Learning what a nucleotidyl transferase domain wants from a minibinder

The target is a polymerase nucleotidyl transferase domain-containing protein, and the sequence shown may be just one domain of it.

Target sequence: MAAADEILSSIKSQVLAVVPGAKVLLFGSRAYGVPTSESDWDILILTEQPVDSAIKKNIHTNLFPLSVKIGAFINTLTVQKDDWENNPSYYSLHQTVKSRMVQA

The binder is a minibinder of 78 residues.

Starting binder sequence: MSEEEEEEALIEKYLALFKENFKRQIRLELRFSGGGDDDDDDDDDDDDDSEDFQRLLAEYIELARPIILELIREARRR

Here is the predicted structure of the unmutated complex.
Amino acid sequence: MAAADEILSSIKSQVLAVVPGAKVLLFGSRAYGVPTSESDWDILILTEQPVDSAIKKNIHTNLFPLSVKIGAFINTLTVQKDDWENNPSYYSLHQTVKSRMVQA
Amino acid sequence: MSEEEEEEALIEKYLALFKENFKRQIRLELRFSGGGDDDDDDDDDDDDDSEDFQRLLAEYIELARPIILELIREARRR
């Protein structure tokens, strides 16, 4: 099994192929829980550009082969940086991830 | 059975394997894209039936098909 740092680096590379310049952050059990090898990868993606459904789907499908290779599911939340900072819908998640995020 | 029919059967098998992942992804997207007042007052099994959920699931399935096909073909070249 590839080391977690290698897997996260691969996730970052695949995301940046779709949204260059994005900030890629790990959250969820792999960032601050006690993961197993089968635990999901929960990824926060903060983009420079506006996010539409096509970008979200391209990111997910670009990560799909990697999910097959590592035997674990990869879940993404893709948000424009300004929206992340200013939209109240994300404020509860801010509290969870600010102190426990791992930047890729 | 033709090679095309074998490929289609394998595609459907892999789609079934990853269908739960597509659902988890959609739940994540819908949880954070709605307004702030629809949260979690019950534990009913309700969101899988919504029009938005089913539309997104169909879209994820159709995007995955050519990718799975390419993965199958790459595996056969080895």

The site on the target mixes greasy and charged surface. Its helices offer K56, K57, H60, T61, F64, P65, V68, Y90 and L93, its strands D42, N75, T76 and L77, and its loops F27, D40 and F73. The starting binder meets it with two helices. On helix 1, F18 lies against the target's F64, S67, V68 and F73, R24 forms a salt bridge with D40, Q25 hydrogen-bonds to T76, and F32 sits on L77 and Y90. On helix 3, Y60, L63, I67 and L71 cover the stretch from K57 to V68. Every structure and every binding outcome below comes from computation, not from an experiment.

I'm tempted to drop the mutant carrying Q25D, F32P and D47V from the panel. Would that mean missing a better binder?

No, drop it; predicted binding falls sharply, and the starting design stays the running best. In that design, the binder's Q25 packs on the target's H60 and hydrogen-bonds to T76, through both its side chain and its backbone, while F32 covers L77 and Y90. D47, on helix 2, has no steady contact. The mutant has no clearly predicted placement on the target. Proline disrupts helices, so F32P may be a large part of this, but the three substitutions are not separated.

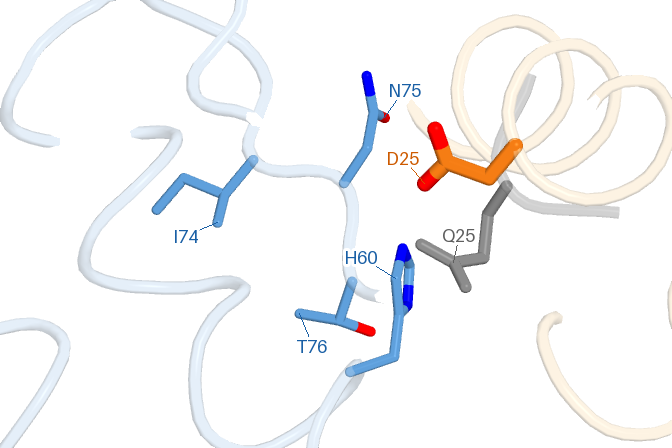
Q25D, with the mutant laid onto the earlier design's pose, near the target's H60, I74, N75 and T76; the old side chain is gray, the new one orange and the target's residues blue. Dashes in these pictures mark polar contacts in a single prediction; the description keeps to bonds found in a majority of the models.

Rank the mutant with L17K, F18Q and Q25E against the running best: which binds the target more strongly?

The running best does, by a wide margin in the prediction, and it is kept. All three positions are on helix 1. The binder's F18 lies among the target's F64, S67, V68 and F73, L17 only grazes F73, and Q25 holds H60 and T76. After the substitutions, no reliable pose emerges. Polar glutamine and charged lysine probably suit such greasy surroundings poorly, though the share of each change is unknown.

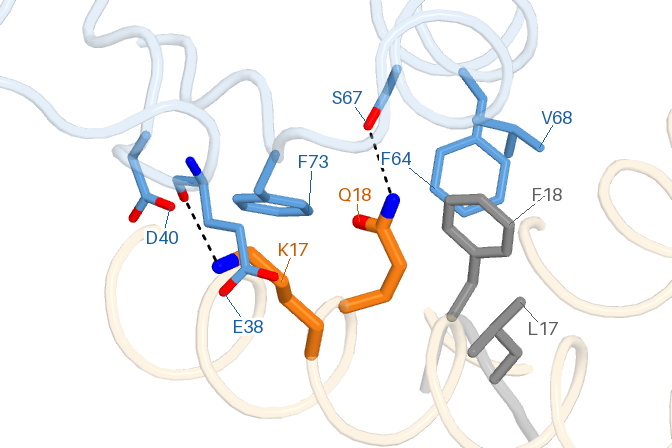
F18Q and L17K near the target's E38, D40, F64, S67, V68 and F73.

Could F32R boost the avidity of the binder for the target?

No, it likely reduces binding, and the predicted drop is large. The running best keeps F32, which sits near the end of helix 1 against the target's L77 and Y90. With arginine there, the model loses a dependable placement. This substitution is alone, so the effect belongs to it: a charged side chain probably pays too much to sit where a greasy ring was.

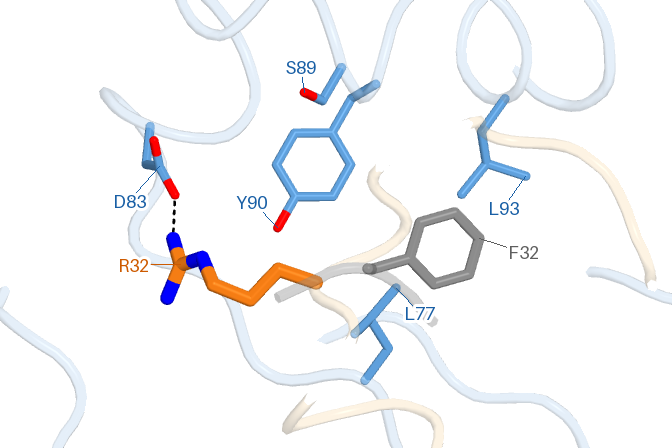
F32R near the target's L77, D83, S89, Y90 and L93.

May I ask you to tell me whether the mutant with F32V and E59Q binds the target less or more avidly than the running best?

Less avidly, according to the prediction, and the running best is unchanged. The binder's F32 covers L77 and Y90 of the target, and E59, on helix 3, forms a salt bridge with K57. Neither contact can be read with confidence in the mutant. Valine is smaller than phenylalanine, and glutamine lacks the negative charge that pairs with lysine; either loss could matter, and the pair does not tell them apart.

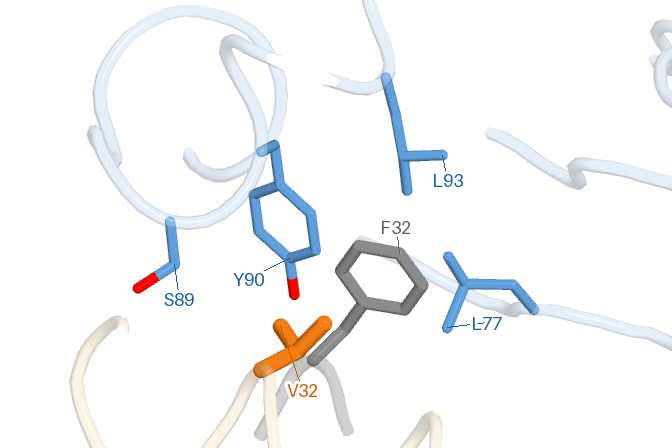
F32V near the target's L77, S89, Y90 and L93.

Statement: I67T would impair recognition of the target. True?

Not true; recognition is predicted to improve greatly, and T67 is carried forward. On helix 3, I67 packs on the target's T61, F64 and P65, whereas T67 keeps only P65. Elsewhere the binder resettles: Y14 now meets V68, L17 meets F64 and F18 meets H60, while F18 gives up V68 and F73 and N21 loses its hydrogen bond to N75. Perhaps the smaller threonine lets helix 1 sit better, but the contacts alone don't prove it.

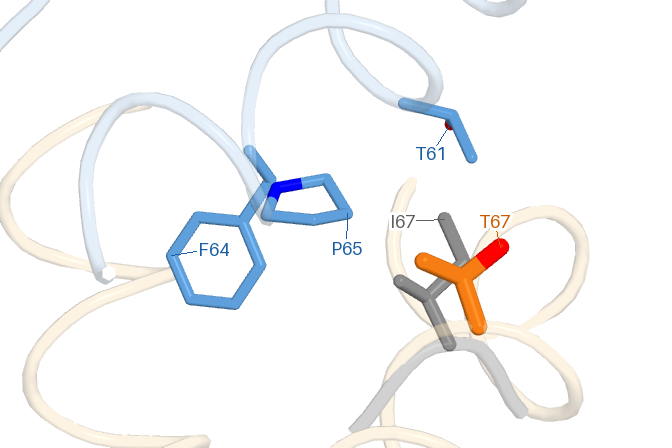
I67T near the target's T61, F64 and P65.

Any binding penalty from combining Y60E and L71I?

Yes, a heavy one in the prediction, so the running best, with T67, stays. On helix 3, the binder's Y60 spreads over the target's K56, K57 and H60; E60 touches only K57. I71 keeps F64 and P65 and adds V68. Contacts from L28 to F27, E59 to K57 and L63 to N58 disappear. A negative charge beside lysines sounds helpful, yet it seems not to repay the lost aromatic surface, if Y60E is indeed the cause.

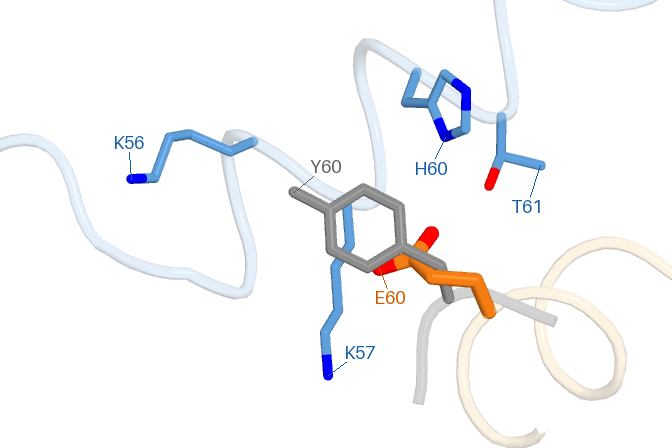
Y60E near the target's K56, K57, H60 and T61.

I'm tempted to drop the mutant with R24K, L56I and Y60L from the panel. Would that mean missing a better binder?

No, drop it; the prediction is a steep decline, and the running best holds. The binder's R24 pairs with the target's D40 and packs on F73, Y60 covers K56, K57 and H60, and L56 is only loosely near K57. None of these contacts can be placed confidently in the mutant. Lysine keeps the positive charge, so charge alone evidently doesn't rescue it; losing the tyrosine's ring may contribute, but the three changes come together.

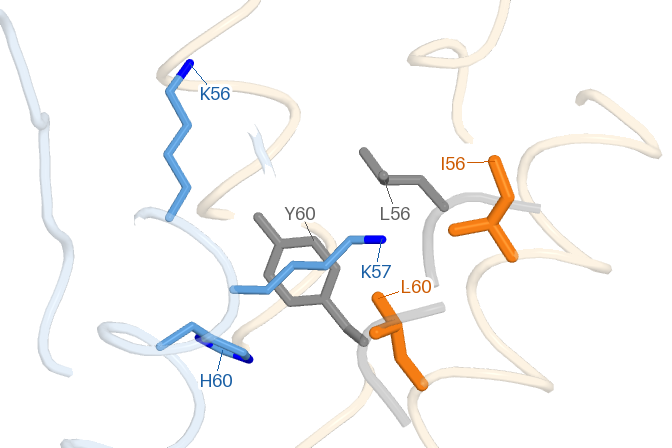
Y60L and L56I near the target's K56, K57 and H60.

Rank F22V against the running best: which binds the target more strongly?

The running best binds more strongly in the prediction, so F22 remains. F22 sits on helix 1 with only a light touch on the target's H60. V22 actually packs on H60, and E29 gains K56, but L28 lets go of F27. These contacts don't clearly explain the result. One possibility is that the smaller valine fills less space than phenylalanine.

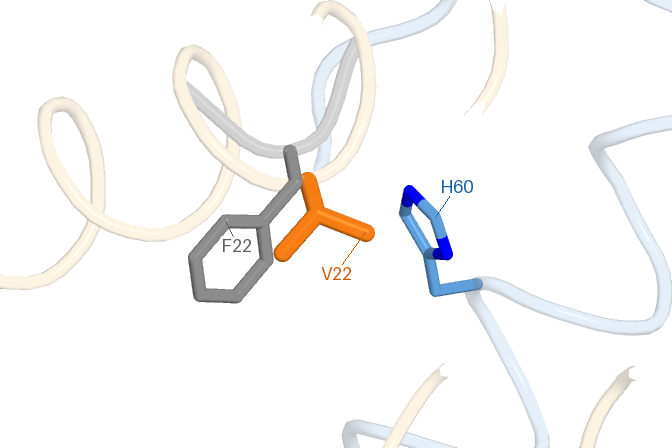
F22V near the target's H60.

Could E29D together with F32I boost the avidity of the binder for the target?

No, it likely reduces binding, and by a lot in the prediction; both original residues stay. The binder's F32 now rests on the target's L77 and L93, and I32 trades L93 for Y90. E29 has slight contact with K56, T76 and L77, of which D29 keeps only T76. L28 loses F27 and E59 loses K57. Isoleucine is shorter than phenylalanine and may fill the spot less well, though E29D could share the blame.

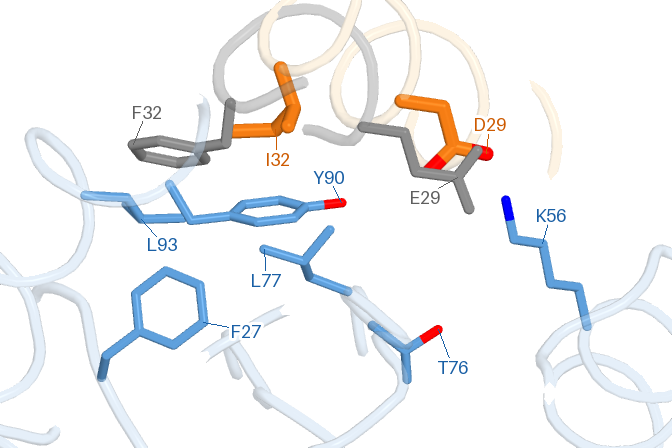
F32I and E29D near the target's F27, K56, T76, L77, Y90 and L93.

May I ask you to tell me whether the E29Y mutant binds the target less or more avidly than the running best?

Far less avidly, says the prediction, and E29 is kept. That glutamate, on helix 1, makes only glancing contact with the target's K56, T76 and L77. With tyrosine in its place, the pose becomes uncertain. As the only substitution, it carries the whole effect: a bulky ring probably doesn't fit where a slimmer side chain skims the surface.

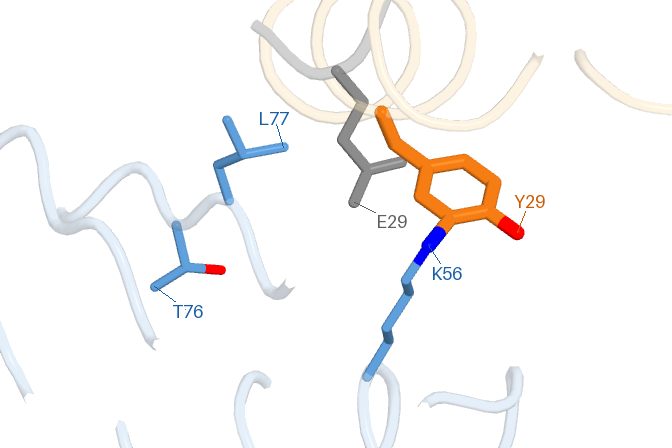
E29Y near the target's K56, T76 and L77.

Statement: F18L and N21H together would impair recognition of the target. True?

True, recognition is predicted to be badly impaired, and the running best is untouched. On helix 1, the binder's F18 packs on the target's H60 and F64, and N21 on H60 and F73. The mutant gives no trustworthy view of either contact. Leucine is greasy but lacks the aromatic ring, which may matter beside H60 and F64; histidine is also bulkier than asparagine, so the cause stays open.

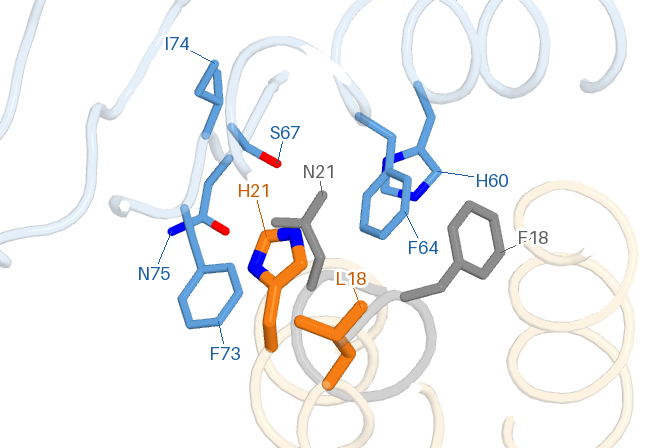
N21H and F18L near the target's H60, F64, S67, F73, I74 and N75.

Any binding penalty from G36A, Y60V and L71N in one mutant?

Yes, a large predicted penalty, and none of the three is adopted. G36 lies in a loop, just brushing the target's S89. On helix 3, Y60 covers K56, K57 and H60, while L71 packs on F64 and P65. No settled pose survives. Asparagine is polar where leucine meets greasy residues, and valine has no ring to spread over H60, so either could hurt; the mutant can't say which.

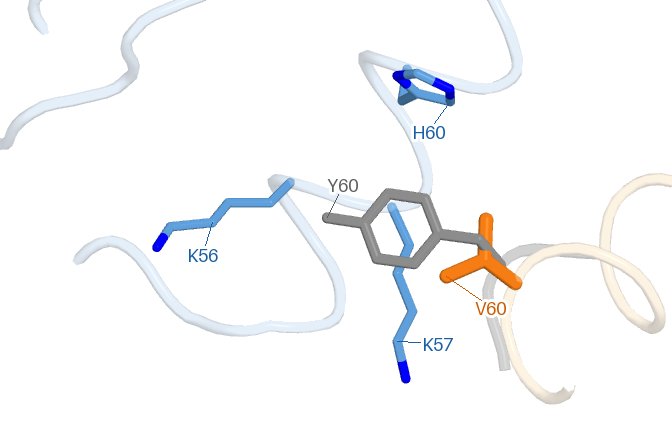
Y60V, with the mutant laid onto the earlier design's pose, near the target's K56, K57 and H60.

I'm tempted to drop the mutant with F18I and R24Y from the panel. Would that mean missing a better binder?

No, drop it; binding is predicted to decline severely, and F18 and R24 stay. On helix 1, F18 packs on the target's H60 and F64, while R24 forms a salt bridge with D40 and also leans on F73. The mutant's own contacts can't be read reliably. Tyrosine has no positive charge to offer D40, a likely cost, but F18I changes a key contact at the same time.

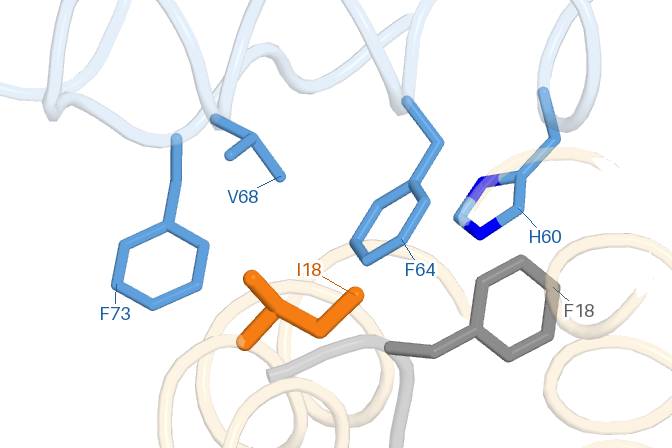
F18I, with the mutant laid onto the earlier design's pose, near the target's H60, F64, V68 and F73.

Rank the mutant with N21A and L28F against the running best: which binds the target more strongly?

The mutant appears stronger in the prediction, so A21 and F28 are carried forward with T67. Both are on helix 1. L28 packs on the target's F27, N75, T76 and L77; F28 keeps all four and adds D42. A21 swaps H60 for F64 and holds on to F73, and the binder's F32 gains F27. The larger aromatic ring probably covers more surface, but the two substitutions aren't tested apart.

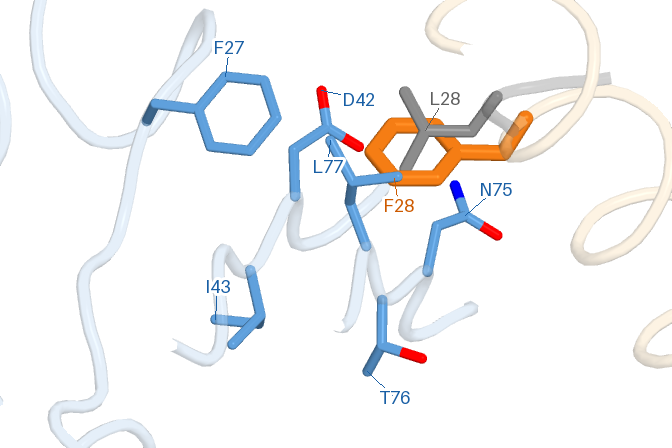
L28F near the target's F27, D42, I43, N75, T76 and L77.

Could I11L, L30R and F32Y together boost the avidity of the binder for the target?

Yes, they likely boost binding, according to the prediction, and all three join the running best. Y32 keeps exactly what F32 had, the target's F27, L77 and L93. Positions 11 and 30, also on helix 1, have no steady contact before or after, and A21 loses F64. The contacts therefore don't explain the gain, and no single substitution can claim it.

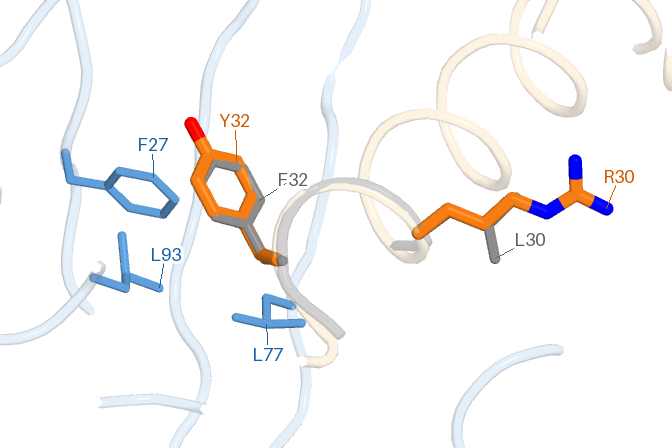
F32Y and L30R near the target's F27, L77 and L93.

May I ask you to tell me whether the Y32M mutant binds the target less or more avidly than the running best?

About equally avidly, by prediction, so Y32 stays. M32 packs on the same three target residues, F27, L77 and L93, and the binder's Q25 adds a packing contact with T76. Methionine has no ring, but it is long and greasy, which is probably enough to fill this place.

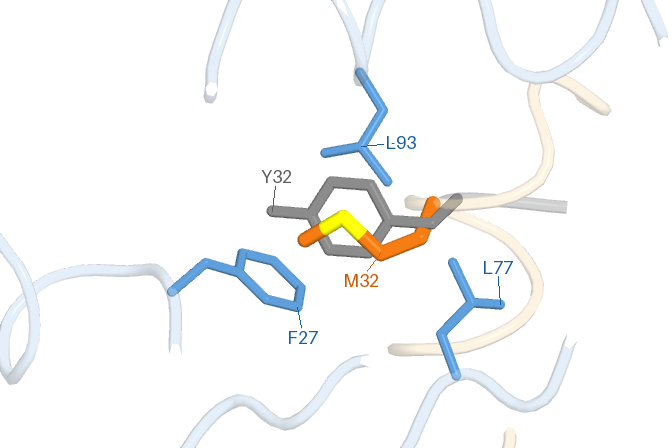
Y32M near the target's F27, L77 and L93.

Statement: D38A would impair recognition of the target. True?

Not true; recognition is predicted to stay steady, and the running best keeps D38. This loop residue has no steady contact with the target, either as aspartate or as alanine. Removing its charge so far from the interface likely changes little there.

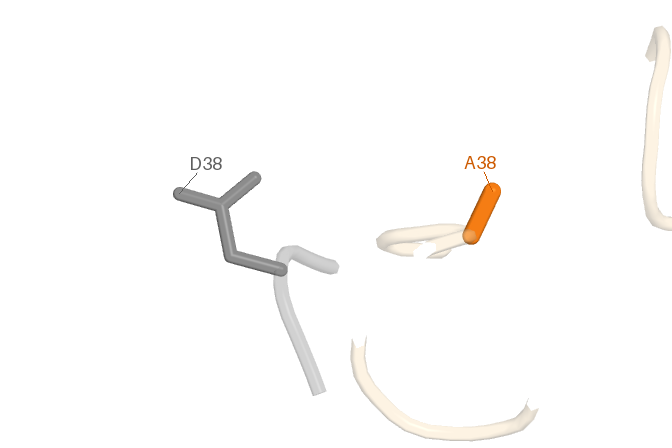
D38A, with the old binder laid onto the new pose; no target residue is close enough to be drawn.

The overall best design is therefore the one carrying I67T, N21A, L28F, I11L, L30R and F32Y, and it is predicted to bind far better than the start.

Final binder sequence: MSEEEEEEALLEKYLALFKEAFKRQIRFERRYSGGGDDDDDDDDDDDDDSEDFQRLLAEYIELARPTILELIREARRR

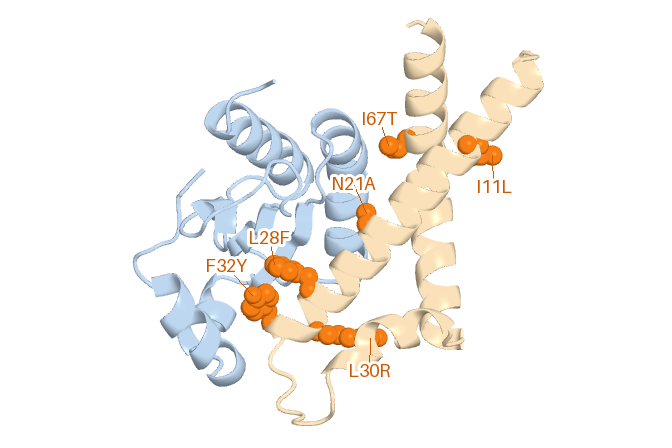
The whole final complex, with the target pale blue, the binder pale orange, and the side chains that differ from the start as orange spheres.

So what does this target want from a binder? The predictions favor a helix 1 that presents large greasy side chains. Position 32 suits phenylalanine, tyrosine or methionine over the target's L77; arginine alone fails there, and valine, isoleucine and proline fail in company. Phenylalanine at 28 looks favorable beside F27 and L77, though it arrived with N21A. Keep F18 and F22, and avoid a bulky tyrosine at 29. R24, facing D40, and Q25, at H60 and T76, are also best left alone, although their replacements were never tested singly. On helix 3, the predictions favor tyrosine at 60 over K57 and H60, leucine at 71 against F64 and P65, and glutamate at 59 near K57, with the same caution about combined changes. Threonine at 67 has the clearest support, since it was tested alone: more grease is not always better.